# Nanobody variants against a bacterial DUF1642 domain-containing protein

Target sequence: MDNLVAVNKIDSLVEEKVELLINNQKVVAFNASPQELEIGEEYKAEIDIFTNDFLEITEQKNEQIKRIEHLNNFSYMLLGELLEDNVLDVGFFITSDLLEDYEHLVGHYISFEVDRLQIYCES

Starting nanobody, numbered sequentially like the target: QVQLQESGGGLVQPGGSLRLSCAASGSVSNIFDMGWYRQAPGKQREPVAISKRSGRTYYAEPVKGRFTISRDNAQNKVYLQMNSLKPEDTAVYYCWLELYNDFPRSWGQGTQVTVSS

Computed backbone of the complex, before any changes:
């Protein structure tokens, strides 16, 4: 599922490290697409997750929170509603095949940590 | 231990077409992304195309509209259909894949594509 994103910054040392604006939120992501991004341009983009370990998903009990929390460098705590078709709604849409084993949590609010967000852009 | 085997490279005239294939074998479970890089003589490797397991695709600007990536998840193969080839497409083409939670990409040995009059 796509988002409309704007490129706010591109890191001077790690060119794949980009800061996006998505629904007025600043989001640090890794540019995994073959397309080069330009500061100030808008893109239709899929946002995916990357982790070096298995996902450790926790259900949100009495809260229905949609948000991301920047931990360090690329890593995030994600809080959101699991939707059909491997989509997580955190206030914008994350689409990942890593969610495929969690169908039983569709419609539930979940939270978990990831090592980075990855962006794939169409021109 | 994953092994990648490219095929389909060769010599072609400008405006011609080639189809590259890459077969993955070995411990190939949970393949995530697959794709192609190329390296021209004296240059760094550059990305060409990515196919996500969902079938969604992304292309480098110089190849958009001319190249088409596709994959067969059941057979763990990825393809690159290259049309309207130009001399600047001359390079060694490498396939690659990522496994779930496998930090390093696995790479093939490469296949030469030469576009010349």
């Amino acid at each position: 599922m796509d988002n409309l994103v704007a490129v706010n910054k591109i890191d001077s040392l790690v060119e794949e490290k980009v800061e996006l604006l998505i629904n007025n939120q600043k989001v640090v992501a890794f540019n995994a697409s073959p397309q080069e991004l330009e500061i100030g341009e808008e893109y239709k983009a899929e946002i995916d997750i990357f982790t070096n370990d298995f996902l450790e998903i926790t259900e949100q009990k009495n809260e229905q929170i949609k948000r991301i929390e920047h931990l360090n460098n690329f890593s995030y705590m994600l809080l959101g509603e699991l939707l059909e078709d491997n989509v997580l709604d955190v206030g914008f849409f994350i689409t990942s095949d890593l969610l495929e084993d969690y169908e039983h949590l569709v419609g539930h609010y979940i939270s978990f940590e990831v090592d980075r967000l990855q962006i794939y852009c169409e021109s | 231990q994953v092994q990648l085997q490219e095929s389909g490279g060769g010599l072609v005239q400008p405006g011609g077409s080639l189809r590259l294939s890459c077969a993955a074998s070995g411990s190939v479970s949970n393949i995530f992304d697959m794709g192609w890089y190329r390296q021209a003589p004296g240059k760094q490797r550059e990305p060409v195309a990515i196919s996500k397991r969902s079938g969604r695709t992304y292309y480098a600007e110089p190849v958009k509209g001319r190249f088409t990536i596709s994959r067969d998840n059941a057979q763990n193969k990825v393809y690159l259909q290259m049309n309207s080839l130009k001399p600047e497409d001359t390079a060694v083409y490498y396939c690659w894949l990522e496994l779930y939670n496998d930090f390093p990409r696995s790479w093939g040995q490469g296949t030469q594509v030469t576009v010349s009059s």

All structures here are computed models, so every effect on binding is a prediction rather than a measurement.

## The CDR1 and CDR3 loops

The first variant is Phe32Lys/Asn101Gly/Asp102Ser, and its predicted effect against the starting design is positive. In CDR1, Phe32 rests against the target's Leu98, whereas Lys32 forms a salt bridge with target Asp48 and a hydrogen bond to target Tyr120. In CDR3, position 101 trades contact with target Asn52 for a backbone-to-backbone hydrogen bond with target Thr51. Ser102 only grazes the target, and binder Glu98 gains contact with target Phe50. Adding positive charge and removing negative charge plausibly suits this acidic surface, though no substitution is isolated. All three carry forward as the best design so far.

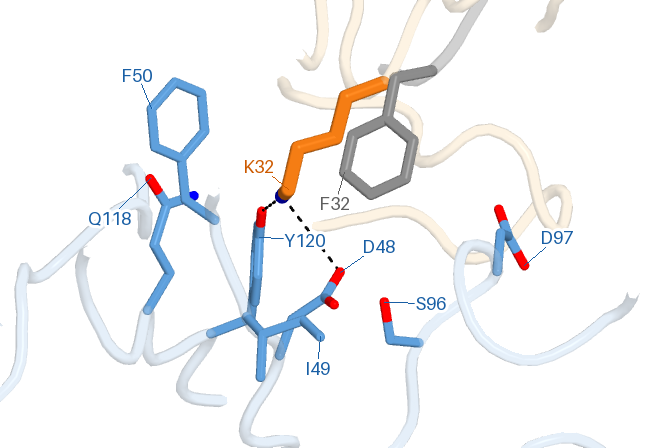
Phe32Lys, with the old side chain in gray, the new one in orange and target residues, including Asp48, Phe50 and Tyr120, in blue. Here and below, any dashes link polar atoms that lie close in one sampled model; the text goes by what most predictions agree on, which may be fewer bonds.

With Ser102Asn, the predicted effect is neutral. Serine brushes the target's Asn52, and asparagine only skims that residue and Phe50, suggesting a peripheral position. Ser102 stays.

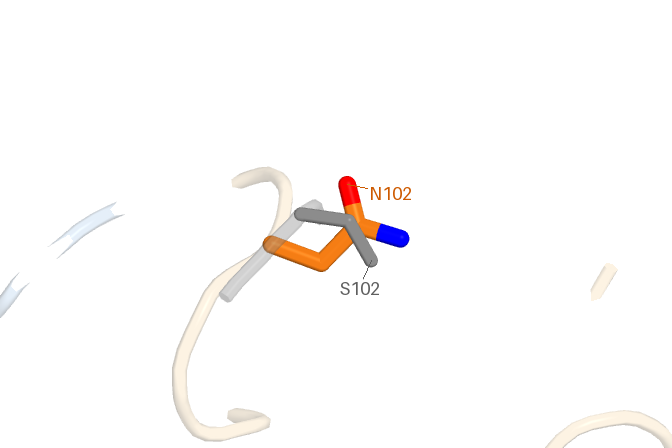
Ser102Asn, with no target residue near enough to draw.

Lys32Leu/Tyr100Phe has a negative predicted effect. Phe100 extends the tyrosine's contact with target Leu98 to Thr51, Asp53 and Phe54, but Leu32 gives up the bonds to target Asp48 and Tyr120. The lost polar pairing probably outweighs the wider packing, and neither substitution is kept.

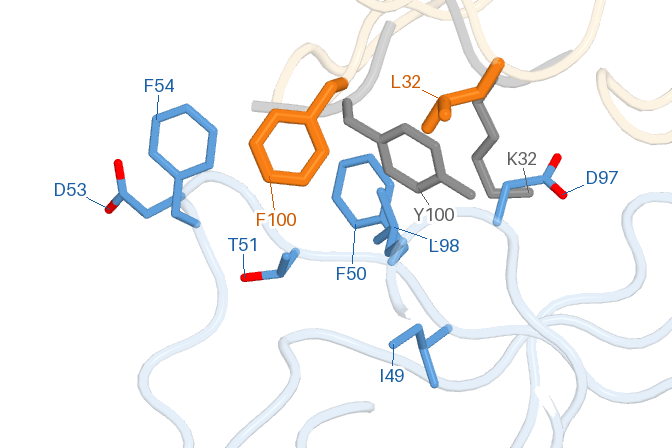
Tyr100Phe and Lys32Leu, with target Phe50, Thr51, Phe54 and Leu98.

## CDR2 and the neighboring loops

For Ser54Tyr/Arg56Gly, the predicted effect is strongly negative, and the binder cannot be placed reliably. In the best design so far, Ser54 hardly reaches target Asp97, while Arg56 forms salt bridges with target Asp2, Glu46 and Glu122. Leaving that acidic cluster without a partner is a likely cause, although the bulky tyrosine may contribute.

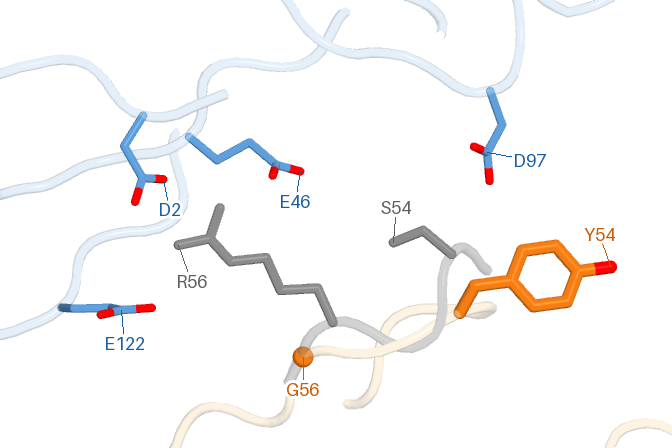
Arg56Gly and Ser54Tyr, with target Asp2, Glu46, Asp97 and Glu122.

Asp33His/Arg53His/Gly101Tyr gives a large negative predicted effect. His33 retains the hydrogen bond to target Tyr120. His53, mostly uncharged at neutral pH, replaces arginine's salt bridges to target Asp97 and Glu100 with a hydrogen bond to Asp97. Tyr101 lies against target Thr51, Asp53, Phe54 and Leu98 but loses the backbone bond, and binder Lys32 lets go of target Tyr120. The added aromatic contact apparently cannot repay these losses.

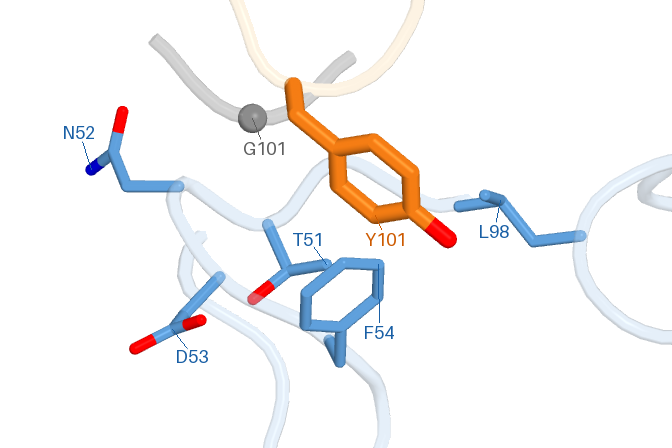
Gly101Tyr, with target Thr51, Asp53, Phe54 and Leu98.

Next comes Arg56Met/Glu98Ala, whose predicted effect is sharply negative, with no dependable model of the complex. Methionine is long but cannot pair with the acids around Arg56. Alanine removes Glu98's salt bridge to target Arg116 and shortens the side chain that meets target Phe50. Either loss could be responsible.

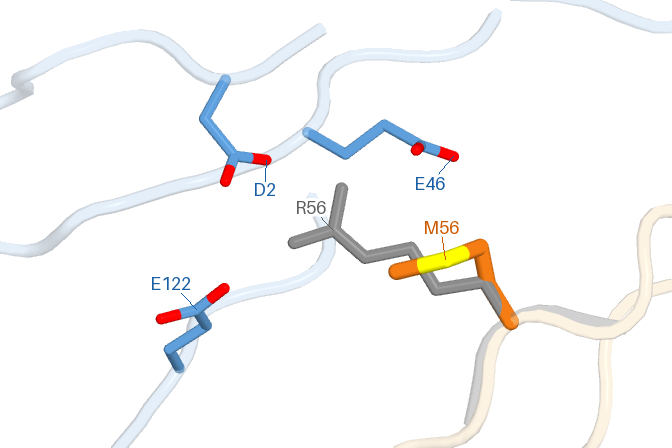
Arg56Met, with target Asp2, Glu46 and Glu122.

The predicted effect of Lys32Tyr/Asp33Ala/Glu98Leu is also strongly negative, leaving the binding mode uncertain. The original side chains engage target Asp48, Tyr120 and Arg116 through salt bridges and hydrogen bonds. Their replacements are all uncharged, which probably strips away too much of this polar network.

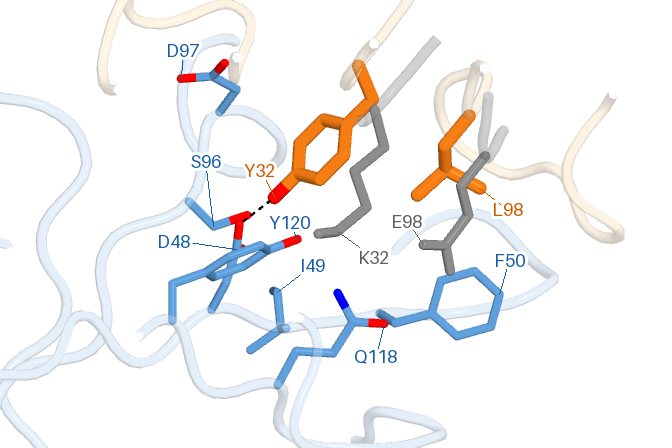
Lys32Tyr and Glu98Leu, with target Asp48, Phe50, Gln118 and Tyr120.

## Around the target's Glu46 and Asp48

Lys32Leu/Lys52Phe/Tyr100Arg produces a large negative predicted effect and no trustworthy placement. In the best design so far, Lys52 of CDR2 bridges target Glu46 and Asp48 while lying against Tyr120. Replacing both lysines removes their pairing with Asp48, and arginine may be a poor substitute for the ring beside target Leu98.

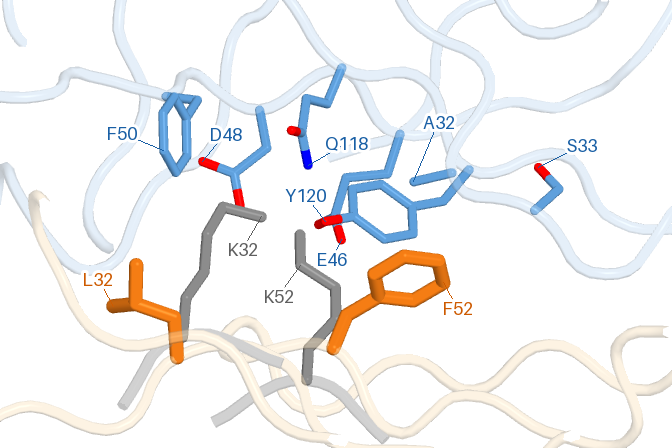
Lys52Phe and Lys32Leu laid onto the earlier design's pose, with target Glu46, Asp48 and Tyr120.

Lys52Trp is tried alone, and the predicted effect is strongly negative. This single substitution is enough to leave the complex unresolved. Tryptophan cannot form lysine's salt bridges, and its rigid ring may not fit the space beside target Tyr120.

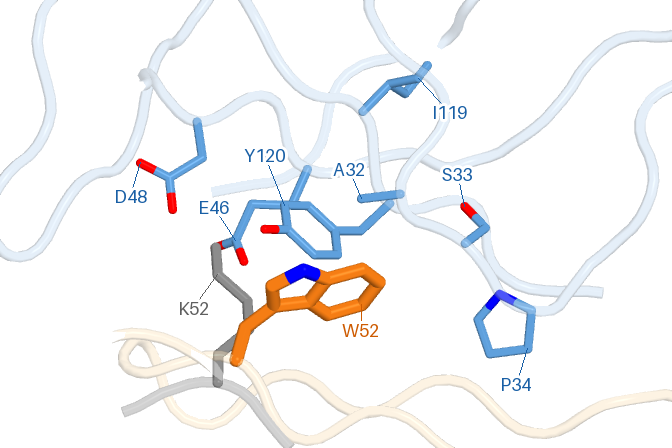
Lys52Trp overlaid on the earlier design's pose, with target Glu46, Asp48 and Tyr120.

For Lys52Val/Arg53Lys, the predicted effect is negative. Val52 still touches target Tyr120 but makes no salt bridges. Lys53 keeps its charge yet scarcely reaches target Asp97 and loses Glu100, suggesting that arginine's length and broad guanidinium group matter here. The smaller setback than with tryptophan hints that position 52 accommodates a small side chain more easily than a bulky one.

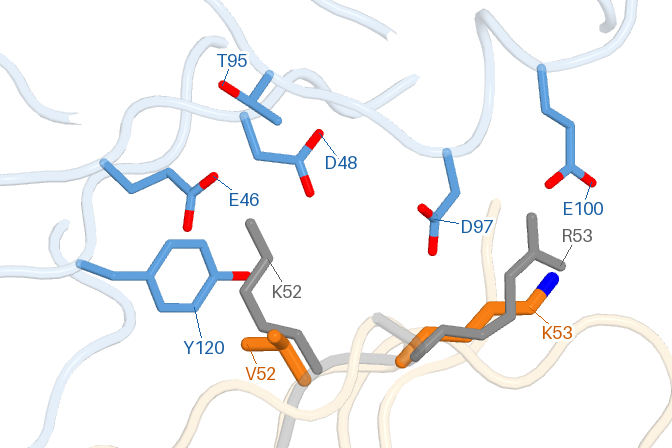
Lys52Val and Arg53Lys, with target Glu46, Asp48, Asp97, Glu100 and Tyr120.

Arg56Gly/Tyr59Arg has a strongly negative predicted effect. Gly56 makes no lasting contact. Arg59, replacing a tyrosine that grazes target Pro34, does form a salt bridge with target Glu122, but it does not take over Arg56's pairing with Asp2 and Glu46. The charge's placement seems to matter, since the net charge is unchanged.

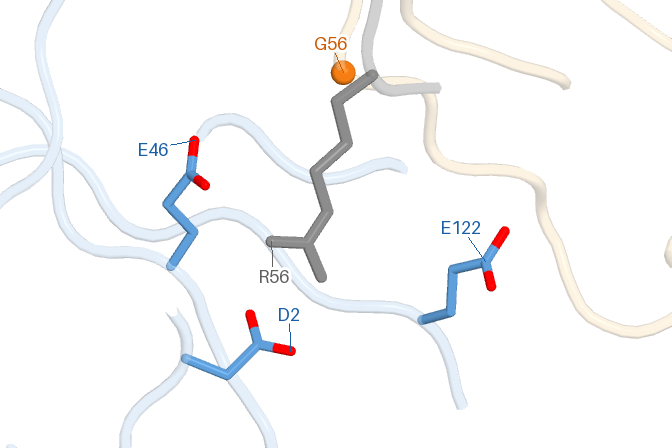
Arg56Gly, with target Asp2, Glu46 and Glu122.

With Asp33Arg/Tyr100Arg/Gly101Arg, the predicted effect is heavily negative, and no convincing complex emerges. The arginines replace residues that engage target Tyr120, Leu98 and the backbone of Thr51, none of them acidic partners. Extra positive charge is evidently not enough, even against an acidic target.

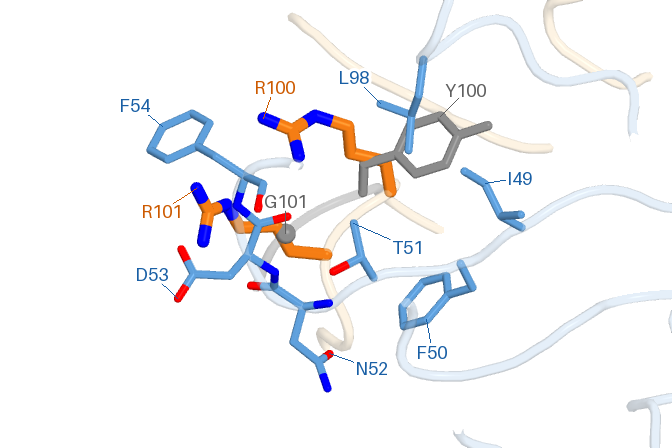
Tyr100Arg and Gly101Arg laid onto the earlier design's pose, with target Thr51, Phe54 and Leu98.

Lys32Thr/Lys52Met brings a large negative predicted effect, with the binder's position left in doubt. Methionine approximates lysine's shape and threonine can hydrogen-bond, but neither offers a charge to target Glu46 or Asp48. This supports the inference that the lysines' charges matter.

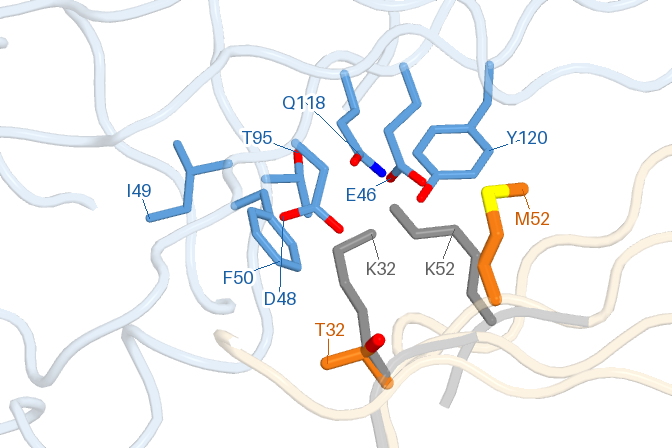
Lys32Thr and Lys52Met overlaid on the earlier design's pose, with target Glu46, Asp48 and Tyr120.

## The far end of CDR2 and the flanks of CDR3

The predicted effect of Tyr58Phe is positive. The ring stays against target Pro34, Tyr120, Cys121 and Glu122, while the hydrogen bond to target Glu46 disappears with the hydroxyl. Binder Tyr59 gains a backbone hydrogen bond to target Ser123, as binder Glu61 and Lys64 lose their bonds to it and binder Glu98 leaves target Phe50. These exchanges do not clearly explain the gain, though the ring appears to matter more than its hydroxyl. Phe58 joins the best design so far.

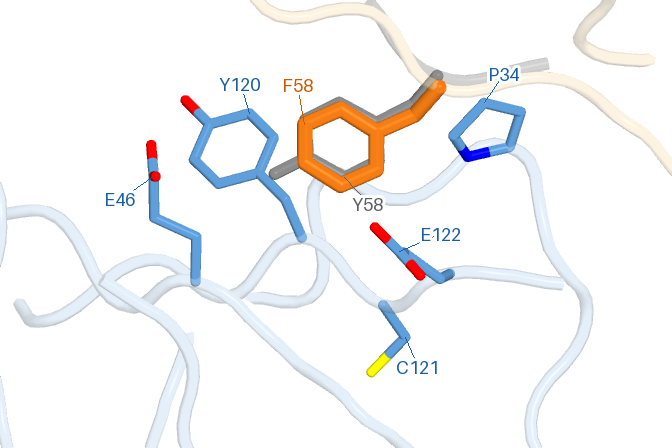
Tyr58Phe, with target Pro34, Glu46, Tyr120, Cys121 and Glu122.

Leu99Lys leaves the prediction essentially unchanged. Both side chains only skim target Phe50, and the lysine finds no acidic partner. The substitution is not retained here.

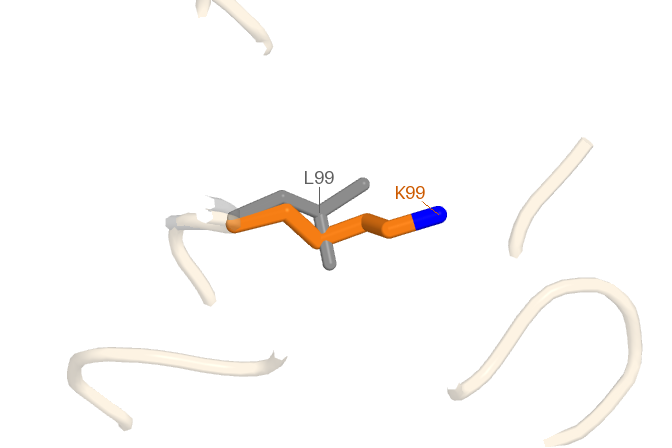
Leu99Lys, with no target residue within drawing distance.

For Tyr59Phe/Tyr100Val/Phe103Leu, the predicted effect is negative. Position 59 loses its backbone bond to target Ser123, Val100 maintains contact with target Leu98, and Leu103 abandons phenylalanine's contact with target Arg116. Binder Lys32 also loses its bond to target Tyr120. Regained contacts from binder Lys64 and Glu98 seem not to compensate, and the cause cannot be assigned to one substitution.

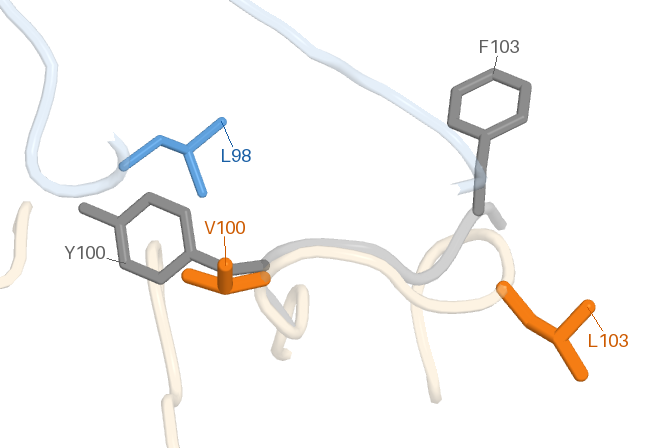
Phe103Leu and Tyr100Val, with the old binder laid onto the new pose and target Leu98 drawn.

Thr57Ala/Leu99Lys has a positive predicted effect. Neither threonine nor alanine at 57 steadily touches the target, and position 99 remains marginal. Elsewhere, binder Lys52 settles against target Asp48, while binder Phe103 leaves target Arg116. Because Leu99Lys alone is neutral, the gain probably comes from Thr57Ala or the combination, perhaps through a subtle adjustment of CDR2. Both enter the best design so far.

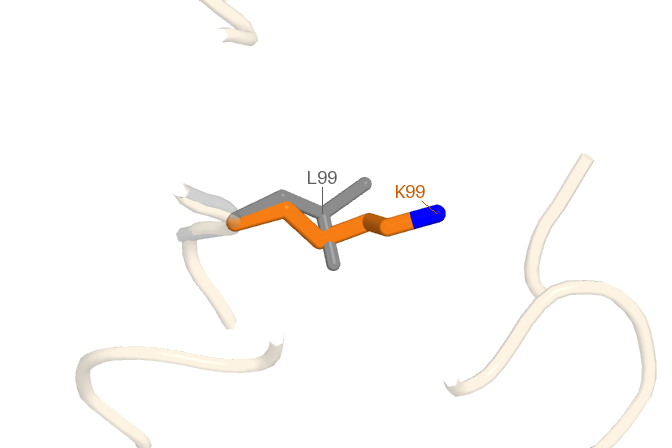
Leu99Lys, with no target residue close enough to show.

Lys52Val/Arg56His/Ser102Phe yields a strongly negative predicted effect. Val52 retains only its contact with target Tyr120, His56 offers a hydrogen bond to target Glu46 in place of salt bridges, and Phe102 remains peripheral. Binder Tyr59 and Lys64 also lose contacts with target Ser123. Removing both CDR2 charges is the likeliest explanation.

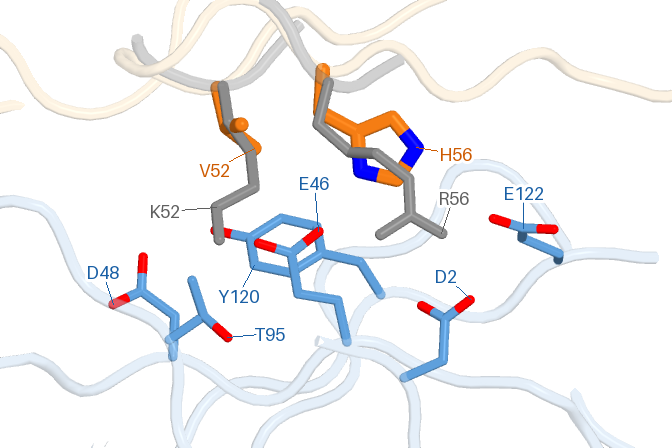
Lys52Val and Arg56His, with target Asp2, Glu46, Asp48, Tyr120 and Glu122.

With Ser54Lys/Phe58Asp/Phe103Tyr, the predicted effect is strongly negative, and the modeled arrangement is unreliable. Ser54 and Phe103 have no steady target contact beforehand, so suspicion falls on Asp58. It removes the ring from target Pro34 and Tyr120 and would put negative charge near Glu46 and Glu122.

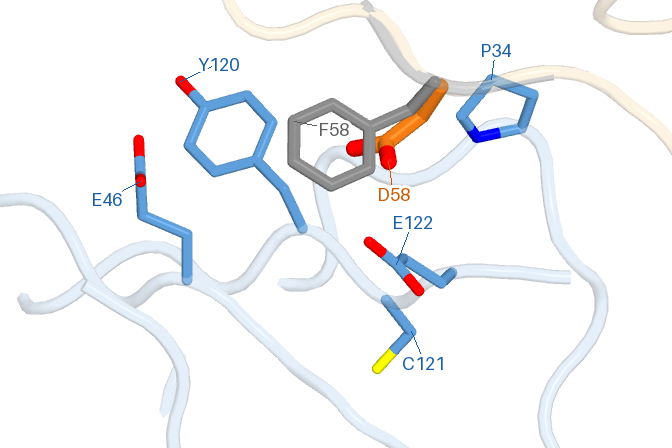
Phe58Asp laid onto the earlier design's pose, with target Pro34, Glu46, Tyr120 and Glu122.

## The interface as a whole

The best design overall carries Phe32Lys/Thr57Ala/Tyr58Phe/Leu99Lys/Asn101Gly/Asp102Ser. Its predicted effect relative to the start is strongly positive, and its interface is modeled with confidence.

Final sequence: QVQLQESGGGLVQPGGSLRLSCAASGSVSNIKDMGWYRQAPGKQREPVAISKRSGRAFYAEPVKGRFTISRDNAQNKVYLQMNSLKPEDTAVYYCWLEKYGSFPRSWGQGTQVTVSS

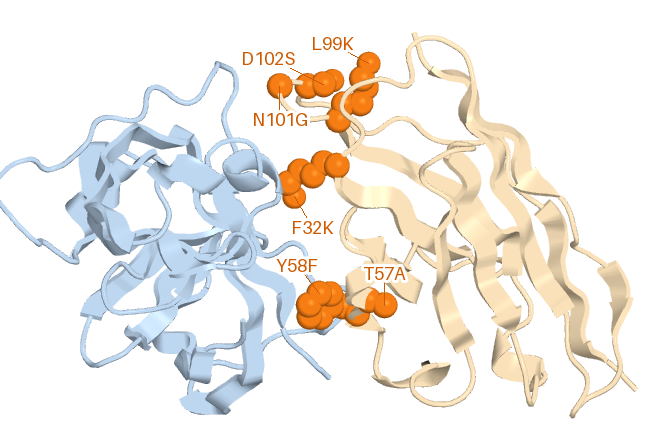
The final complex, with the target in pale blue, the binder in pale orange and side chains that differ from the start as orange spheres.

The predictions favor long, positively charged binder side chains placed directly against the target's acids: Lys32 at Asp48, Lys52 at Glu46 and Asp48, Arg53 at Asp97 and Glu100, and Arg56 at Asp2, Glu46 and Glu122. Binder Asp33 and Glu98 complete the polar network, meeting target Tyr120 and Arg116 respectively.

They also favor a nonpolar ring at binder position 58, which covers target Pro34 and Tyr120 together with binder Ile50. Binder Tyr100 supplies contact with target Leu98, and binder Tyr59 and Lys64 hold target Ser123. The best design has small residues at 57 and 101, while 99 and 102 tolerate the single substitutions tried.

The models disfavor neutralizing or relocating the paired charges, putting a bulky ring at 52, and adding arginines without acidic partners. An acid at 58 is also suspect. Wider aromatic contact from CDR3 does not make up for lost salt bridges in the variants that combine the two.